Q: The target is a DUF5071 domain-containing protein from Sphingobacteriaceae.

Target sequence: MKNEDYIPKNINDVAAVERLKHLPFELVKEDVSTLLEWLQDGHWGVAEGIAEYLIPHVNEITQELVFVLNTDDGMWKYCIIYILIARSKDKLDPDLIKALSRIAEHPSRIEAEDAVDEAAKDIITNKVLCG

Starting minibinder: SVVNSDEFRELLEIFFSKNEAFLEFLYKLAESNESDAAKVLAFAKSKGVASKELKYIRLKLKRVKEELEKMGKYRAARIAEKMRRILKKALSQ

Backbone model:
């Protein structure tokens, strides 16, 4: 599908998100990296709806999530951990666990300053140790 | 010295969206000092701003400070950095 009417044009383009919610994941899977860019700030108007759409597919988008987790954008990493990854009901993909464990135990200076290590620790505690 | 609070409040509204549930908290934070960290935390709780939201606000203020510096608004950037220091102290309570 090449129609991108489901990609927001701005942080409040909730009409695009409404269209996204009705599409099978197979039709949007090539646009996941673009959709994740709209989760750079969890309080953008489009962020919650996009996160909700992606939650069931967290283990299908592990490589895209790991890419974000390896950027220097602390707020983006913090937000995708809490508004997307944390809300998955599934056991997380081993590669995603590996990326989160690295941040939890060996954070970069930016990750520690931006509390991304704390977010990663929360996930490991809730998903691995308690679940 | 007195900072032009109306201009800085307008910048906060732009960066945090006018409909953010905690804009009143942000205005209080912008006018506070590091010695007020406990009062800031109490006010945050009274407005329903949880610890995770305080950490988010501190992260967002890092971006806000950087954008203000790019715009040449250095006095406003120093206020944003002061707000970040207050939140760090409050979160360590």
């Amino acid at each position: 599908m090449k129609n991108e009417d489901y990609i927001p044009k701005n942080i409040n383009d909730v009409a695009a998100v409404e269209r996204l919610k009705h599409l099978p994941f197979e039709l949007v899977k090539e646009d996941v990296s673009t959709l994740l860019e709209w989760l750079q700030d969890g309080h953008w108007g489009v962020a919650e709806g996009i996160a909700e759409y992606l939650i069931p597919h967290v283990n299908e988008i592990t490589q895209e999530l790991v890419f974000v987790l390896n950027t220097d954008d602390g707020m983006w990493k913090y937000c995708i951990i809490y508004i997307l990854i944390a809300r998955s009901k599934d056991k997380l993909d081993p590669d995603l666990i590996k990326a989160l464990s690295r941040i939890a135990e060996h954070p970069s200076r930016i990750e520690a300053e931006d509390a991304v290590d704390e977010a990663a620790k929360d996930i490991i505690t809730n998903k691995v140790l308690c679940g | 010295s007195v900072v032009n609070s109306d201009e800085f409040r307008e910048l906060l509204e732009i960066f945090f969206s006018k409909n953010e549930a905690f804009l009143e908290f942000l205005y209080k934070l912008a006018e506070s000092n590091e010695s007020d960290a406990a009062k800031v935390l109490a006010f945050a709780k009274s407005k329903g701003v949880a610890s995770k939201e305080l950490k988010y606000i501190r992260l967002k203020l890092k971006r806000v400070k950087e954008e203000l510096e790019k715009m040449g608004k250095y006095r406003a950037a120093r206020i944003a950095e002061k707000m970040r220091r207050i939140l760090k102290k409050a979160l360590s309570q």

All structures and effects on binding here are computed predictions, not laboratory measurements.

What does Glu53Asn do to the binder?

A: It is predicted to bind about as well as the starting design, which stays the reference. Glu53, in helix 4, hydrogen-bonds to the target's His43, while asparagine finds no lasting partner. The binder's Lys52 also leaves target Tyr82, so neither contact seems essential.

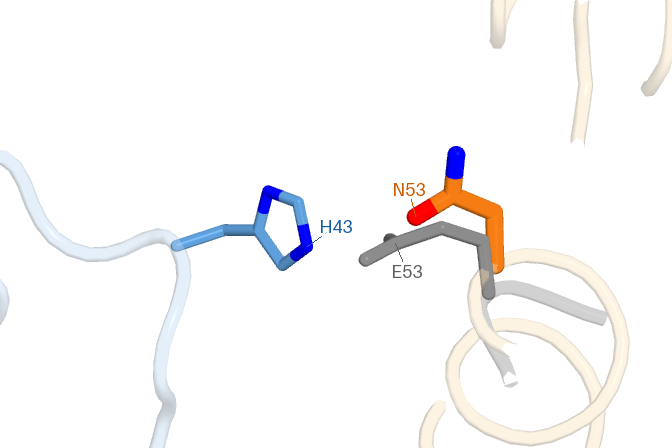
Glu53Asn beside target His43, with the old side chain gray, the new one orange and the target blue. The close-ups each come from a single predicted structure, whose polar contacts are dashed; some don't hold up in repeat predictions, and the text doesn't count them.

Q: What about Lys52Trp + Arg63His?

A: This variant is predicted to bind worse. In the reference, Lys52 rests against target Tyr82, and Arg63 forms a salt bridge with target Asp73 while lying against Met75. The variant cannot be placed reliably on the target. Losing positive charge near an acidic surface may hurt, but neither change can be blamed separately.

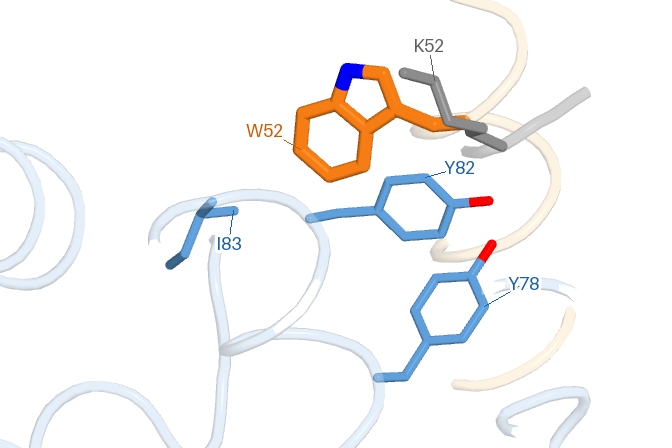
Lys52Trp with target Tyr78, Tyr82 and Ile83.

Q: How does Leu59Tyr fare?

A: The prediction is worse binding. Leu59, also in helix 4, nestles among the target's Met75, Tyr78 and Asp114. With tyrosine the arrangement of the complex is uncertain, perhaps because the large ring does not fit there.

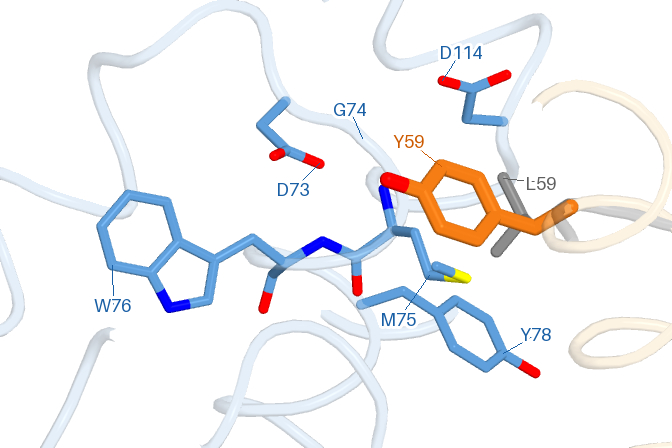
Leu59Tyr overlaid on the reference pose, with target residues including Met75, Tyr78 and Asp114.

Q: And Leu59Phe?

A: It too is predicted to bind worse, again without a dependable pose. Phenylalanine lacks tyrosine's hydroxyl, which suggests that the ring's size or shape is the trouble in the space leucine fills.

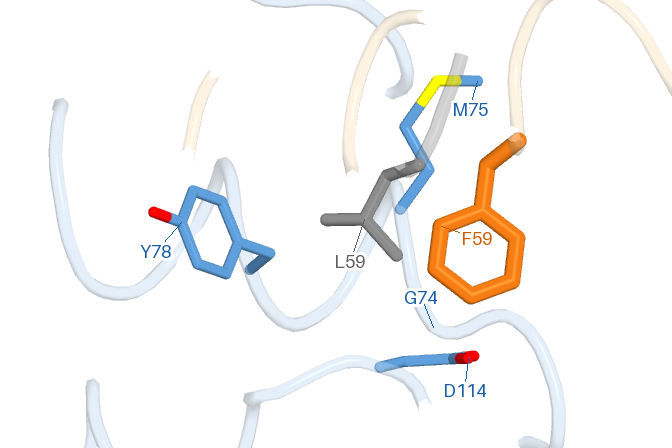
Leu59Phe with target Gly74, Met75, Tyr78 and Asp114.

Q: What happens with Arg63Lys?

A: It is predicted to bind far better and becomes the reference. Lysine pairs with target Asp73 and lies against Met75 just as arginine does, so the contacts do not explain the gain.

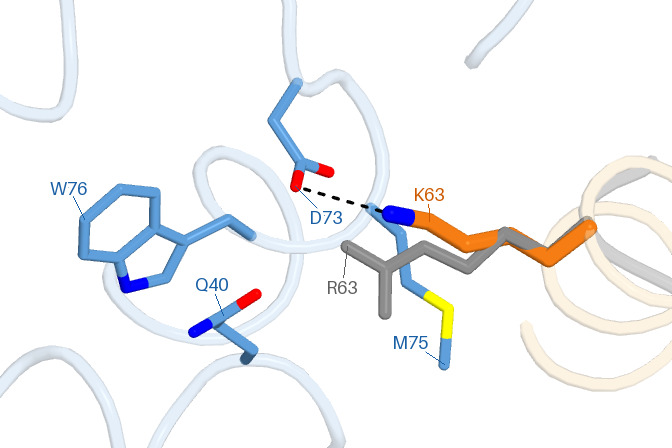
Arg63Lys with target Gln40, Asp73, Met75 and Trp76.

Q: What about Tyr56Ser + Lys62His?

A: Predicted binding is far worse, and the binder's position becomes uncertain. Tyr56 hydrogen-bonds to target Asp41 and presses against Asp41, His43 and Met75, while Lys62 forms a salt bridge with target Asp114. Serine is much smaller than tyrosine and histidine is mostly uncharged, so either change could contribute.

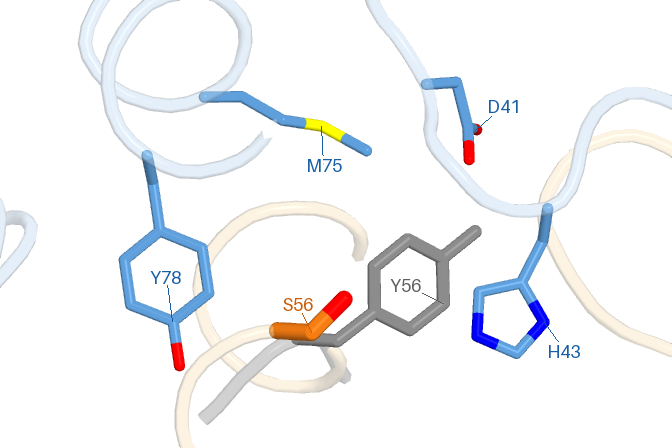
Tyr56Ser overlaid on the reference pose, with target Asp41, His43, Met75 and Tyr78.

Q: And Tyr56Met by itself?

A: This is also predicted to bind far worse, with no trustworthy placement. Methionine is hydrophobic but has neither tyrosine's flat ring nor its hydroxyl for target Asp41. A greasy side chain alone is apparently not enough.

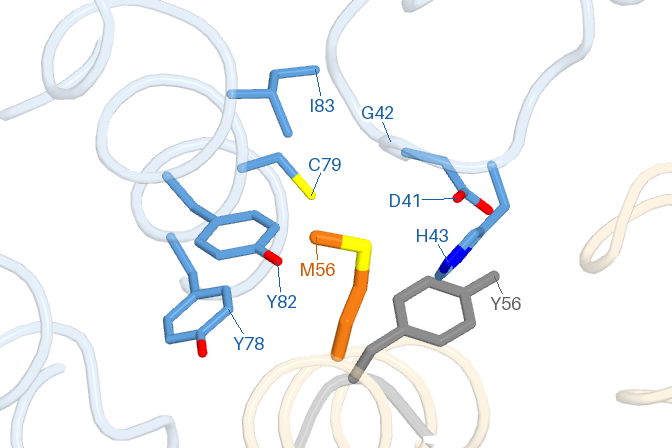
Tyr56Met with target residues including Asp41, His43 and Tyr78.

Q: How does Ser51Arg + Lys55Ile compare?

A: The pair is predicted to bind better and is carried forward as the reference. Ser51 has no stable contact, whereas Arg51 takes over Lys55's salt bridge to target Glu118. Ile55 settles against target Tyr78 and Ala115, and the binder's Lys52 gains a backbone hydrogen bond to Tyr78. The changes plausibly cooperate, keeping the charge pair while adding nonpolar contact.

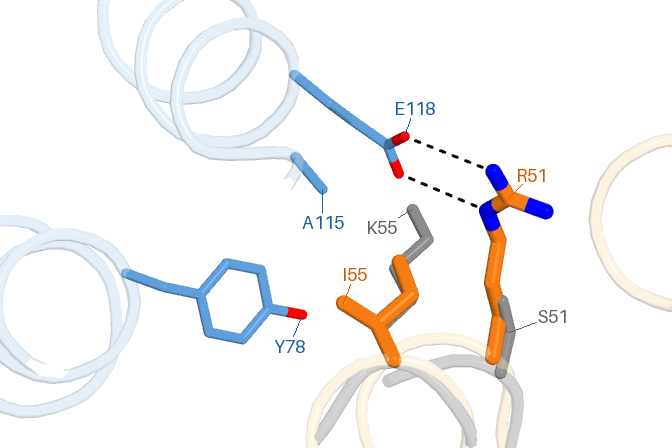
Ser51Arg + Lys55Ile with target Tyr78, Ala115 and Glu118.

Q: What does Ile55Arg do?

A: It is predicted to bind worse. Arg55 still touches target Tyr78, hydrogen-bonds to Tyr82 and pairs with Glu118, but the Ala115 contact goes, as does the bridge from the binder's Arg51 to Glu118. The arginines may compete for the same carboxylate.

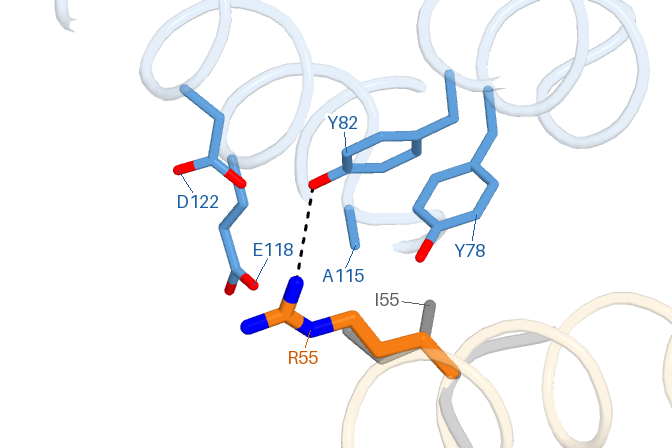
Ile55Arg with target residues including Tyr78, Tyr82, Ala115 and Glu118.

Q: And Lys60Arg?

A: Far worse binding is predicted. Both side chains form a salt bridge with target Asp41 and lean on Met75, so the contacts offer no reason. Lysine and arginine share a charge but need not be interchangeable.

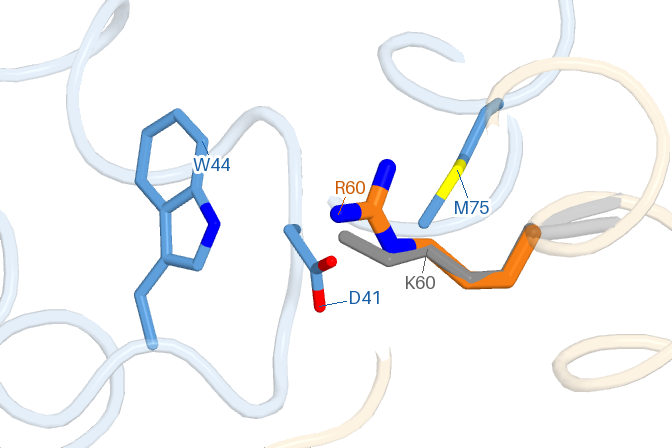
Lys60Arg with target Asp41, Trp44 and Met75.

Q: What about Arg58Lys?

A: Predicted binding is essentially unchanged, and the reference keeps Arg58. Either residue can donate a hydrogen bond to the backbone of target Glu113. The backbone hydrogen bond from binder Lys52 to target Tyr78 disappears at no evident cost.

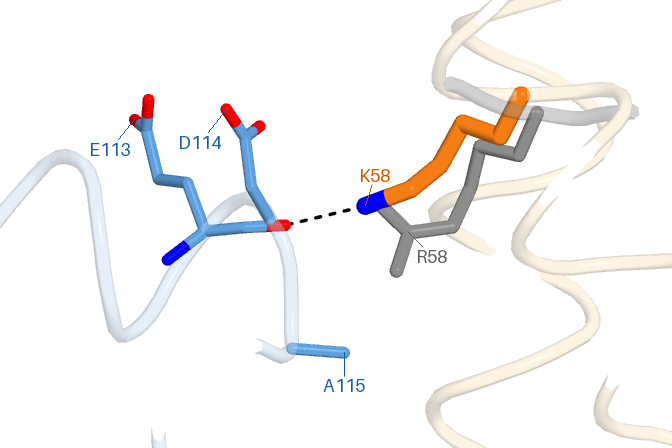
Arg58Lys with target Glu113, Asp114 and Ala115.

Q: How does Glu20Asp + Ile55Tyr turn out?

A: The variant is predicted to bind far worse. Position 20, in helix 2, has no persistent target contact with either residue. Tyr55 meets target Tyr78 and Ala115 as isoleucine does, but binder Arg51 loses its bridge to Glu118. The bulkier ring may displace it, though the changes are not tested separately.

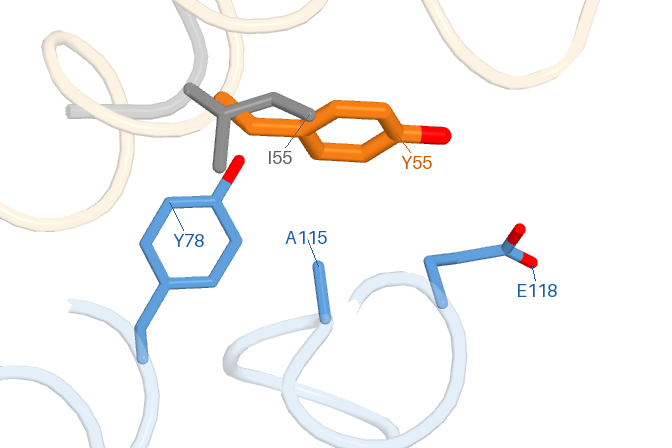
Ile55Tyr with target Tyr78, Ala115 and Glu118.

Q: What is the effect of Leu59Val?

A: Binding is predicted to be far worse. Valine still touches target Met75 and Asp114 but no longer reaches Tyr78. Binder Phe22 also loses contact with target His43, and binder Lys52 its backbone bond to Tyr78. Valine seems too short where the aromatic rings seem too large.

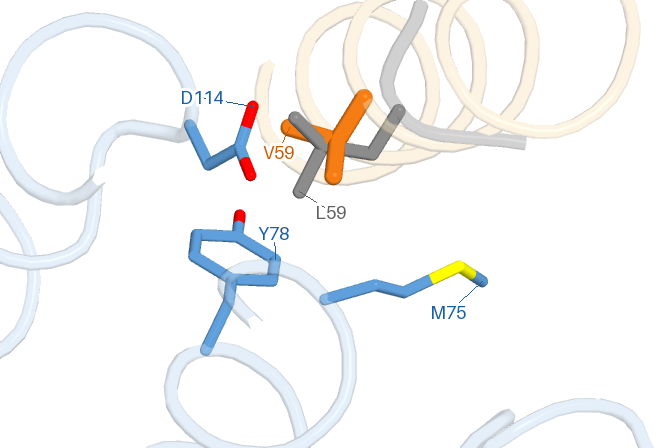
Leu59Val with target Met75, Tyr78 and Asp114.

Q: And Glu20Asp + Glu53Trp?

A: Together they are predicted to bind worse. Asp20 again has no lasting target partner, and Trp53 only grazes target His43, to which Glu53 hydrogen-bonds. Since Glu53Asn gives up that bond with little effect, tryptophan's bulk or the change at position 20 is a likelier cause.

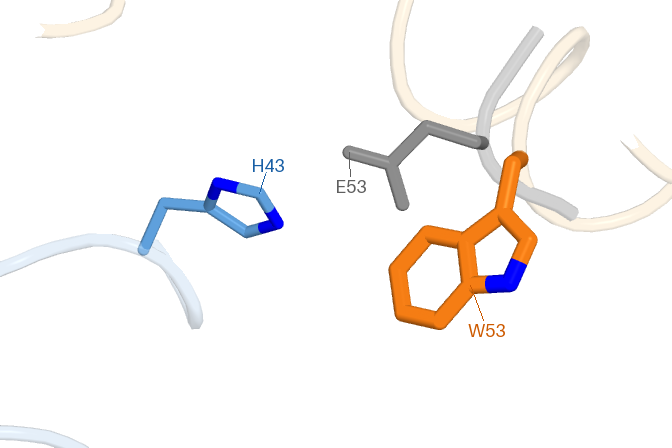
Glu53Trp with target His43.

Q: What about Arg51Lys + Lys62Asn?

A: This pair is predicted to bind far worse. The salt bridges to target Glu118 and Asp114 vanish with nothing steady in their place, and binder Lys52 loses its backbone bond to target Tyr78. Lysine may lack the reach at 51, and asparagine lacks the charge at 62, but their separate shares are unknown.

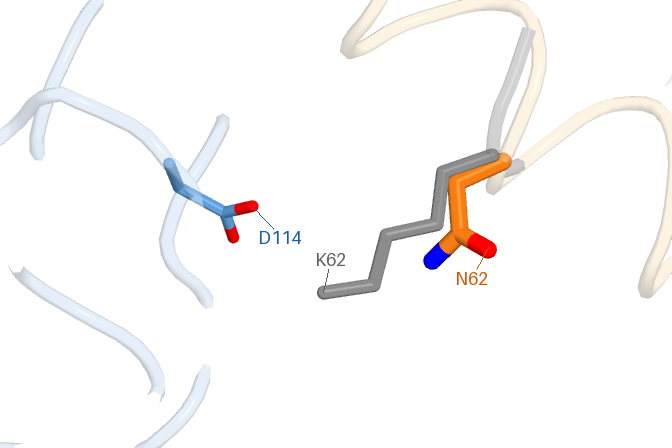
Lys62Asn with target Asp114.

Q: How does Phe16Asn fare?

A: It is predicted to bind better and becomes the reference. Phe16 sits in a binder loop with no stable hold on the target, and Asn16 only brushes target Ile11. So faint a contact hardly accounts for the improvement.

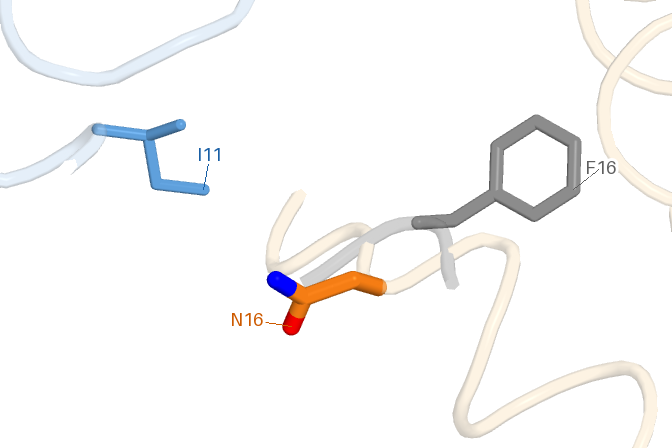
Phe16Asn with target Ile11.

Q: And Leu59Arg?

A: The prediction is far worse binding, with no reliable pose. Although target Asp114 is nearby, a long, charged side chain probably suits the space beside Met75 and Tyr78 much less than leucine does.

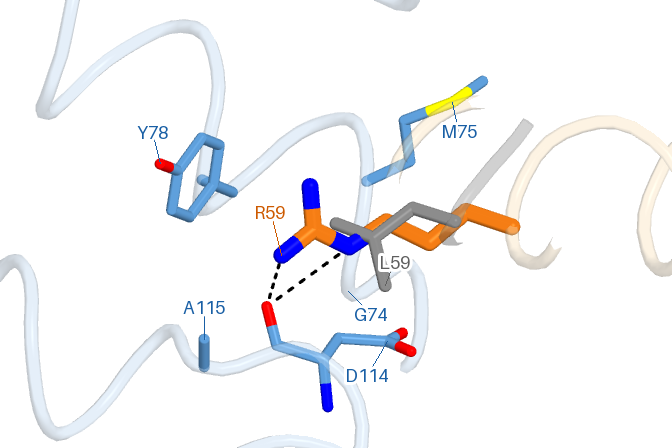
Leu59Arg with target residues including Met75, Tyr78 and Asp114.

Q: Which design is best overall?

A: The one carrying Phe16Asn + Ser51Arg + Lys55Ile + Arg63Lys. It is predicted to bind far better than the start, and its interface is modelled with confidence.

Its sequence: SVVNSDEFRELLEIFNSKNEAFLEFLYKLAESNESDAAKVLAFAKSKGVARKELIYIRLKLKKVKEELEKMGKYRAARIAEKMRRILKKALSQ

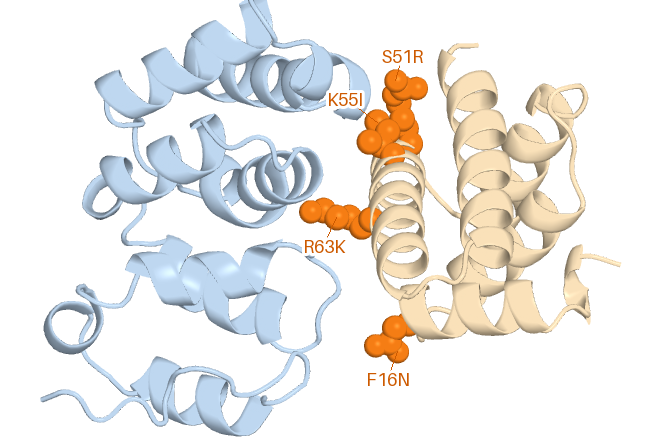
The whole final complex, with the target pale blue, the binder pale orange and side chains that differ from the start as orange spheres.

Q: What does this target want from a binder?

A: The predictions favor a helix with a closely fitted hydrophobic centre and positive charges around it. On the binder's helix 4, Ile55, Tyr56 and Leu59 cover the target's Met75 and Tyr78 region, and Tyr56 also hydrogen-bonds to Asp41. Around them, binder Arg51, Lys60, Lys62 and Lys63 pair with target Glu118, Asp41, Asp114 and Asp73 respectively, while Arg84 and Lys88 in helix 5 reach target Glu113.

Elsewhere in the binder, asparagine is favored over phenylalanine at 16, and Asn53 and Lys58 are tolerated. The predictions argue against aromatic, shorter or charged replacements for Leu59, against giving up Tyr56, and against arginine at 55, 60 or 63. At 60 and 63 they prefer lysine even though arginine makes the same contacts, so matching the target's charge is only part of the fit.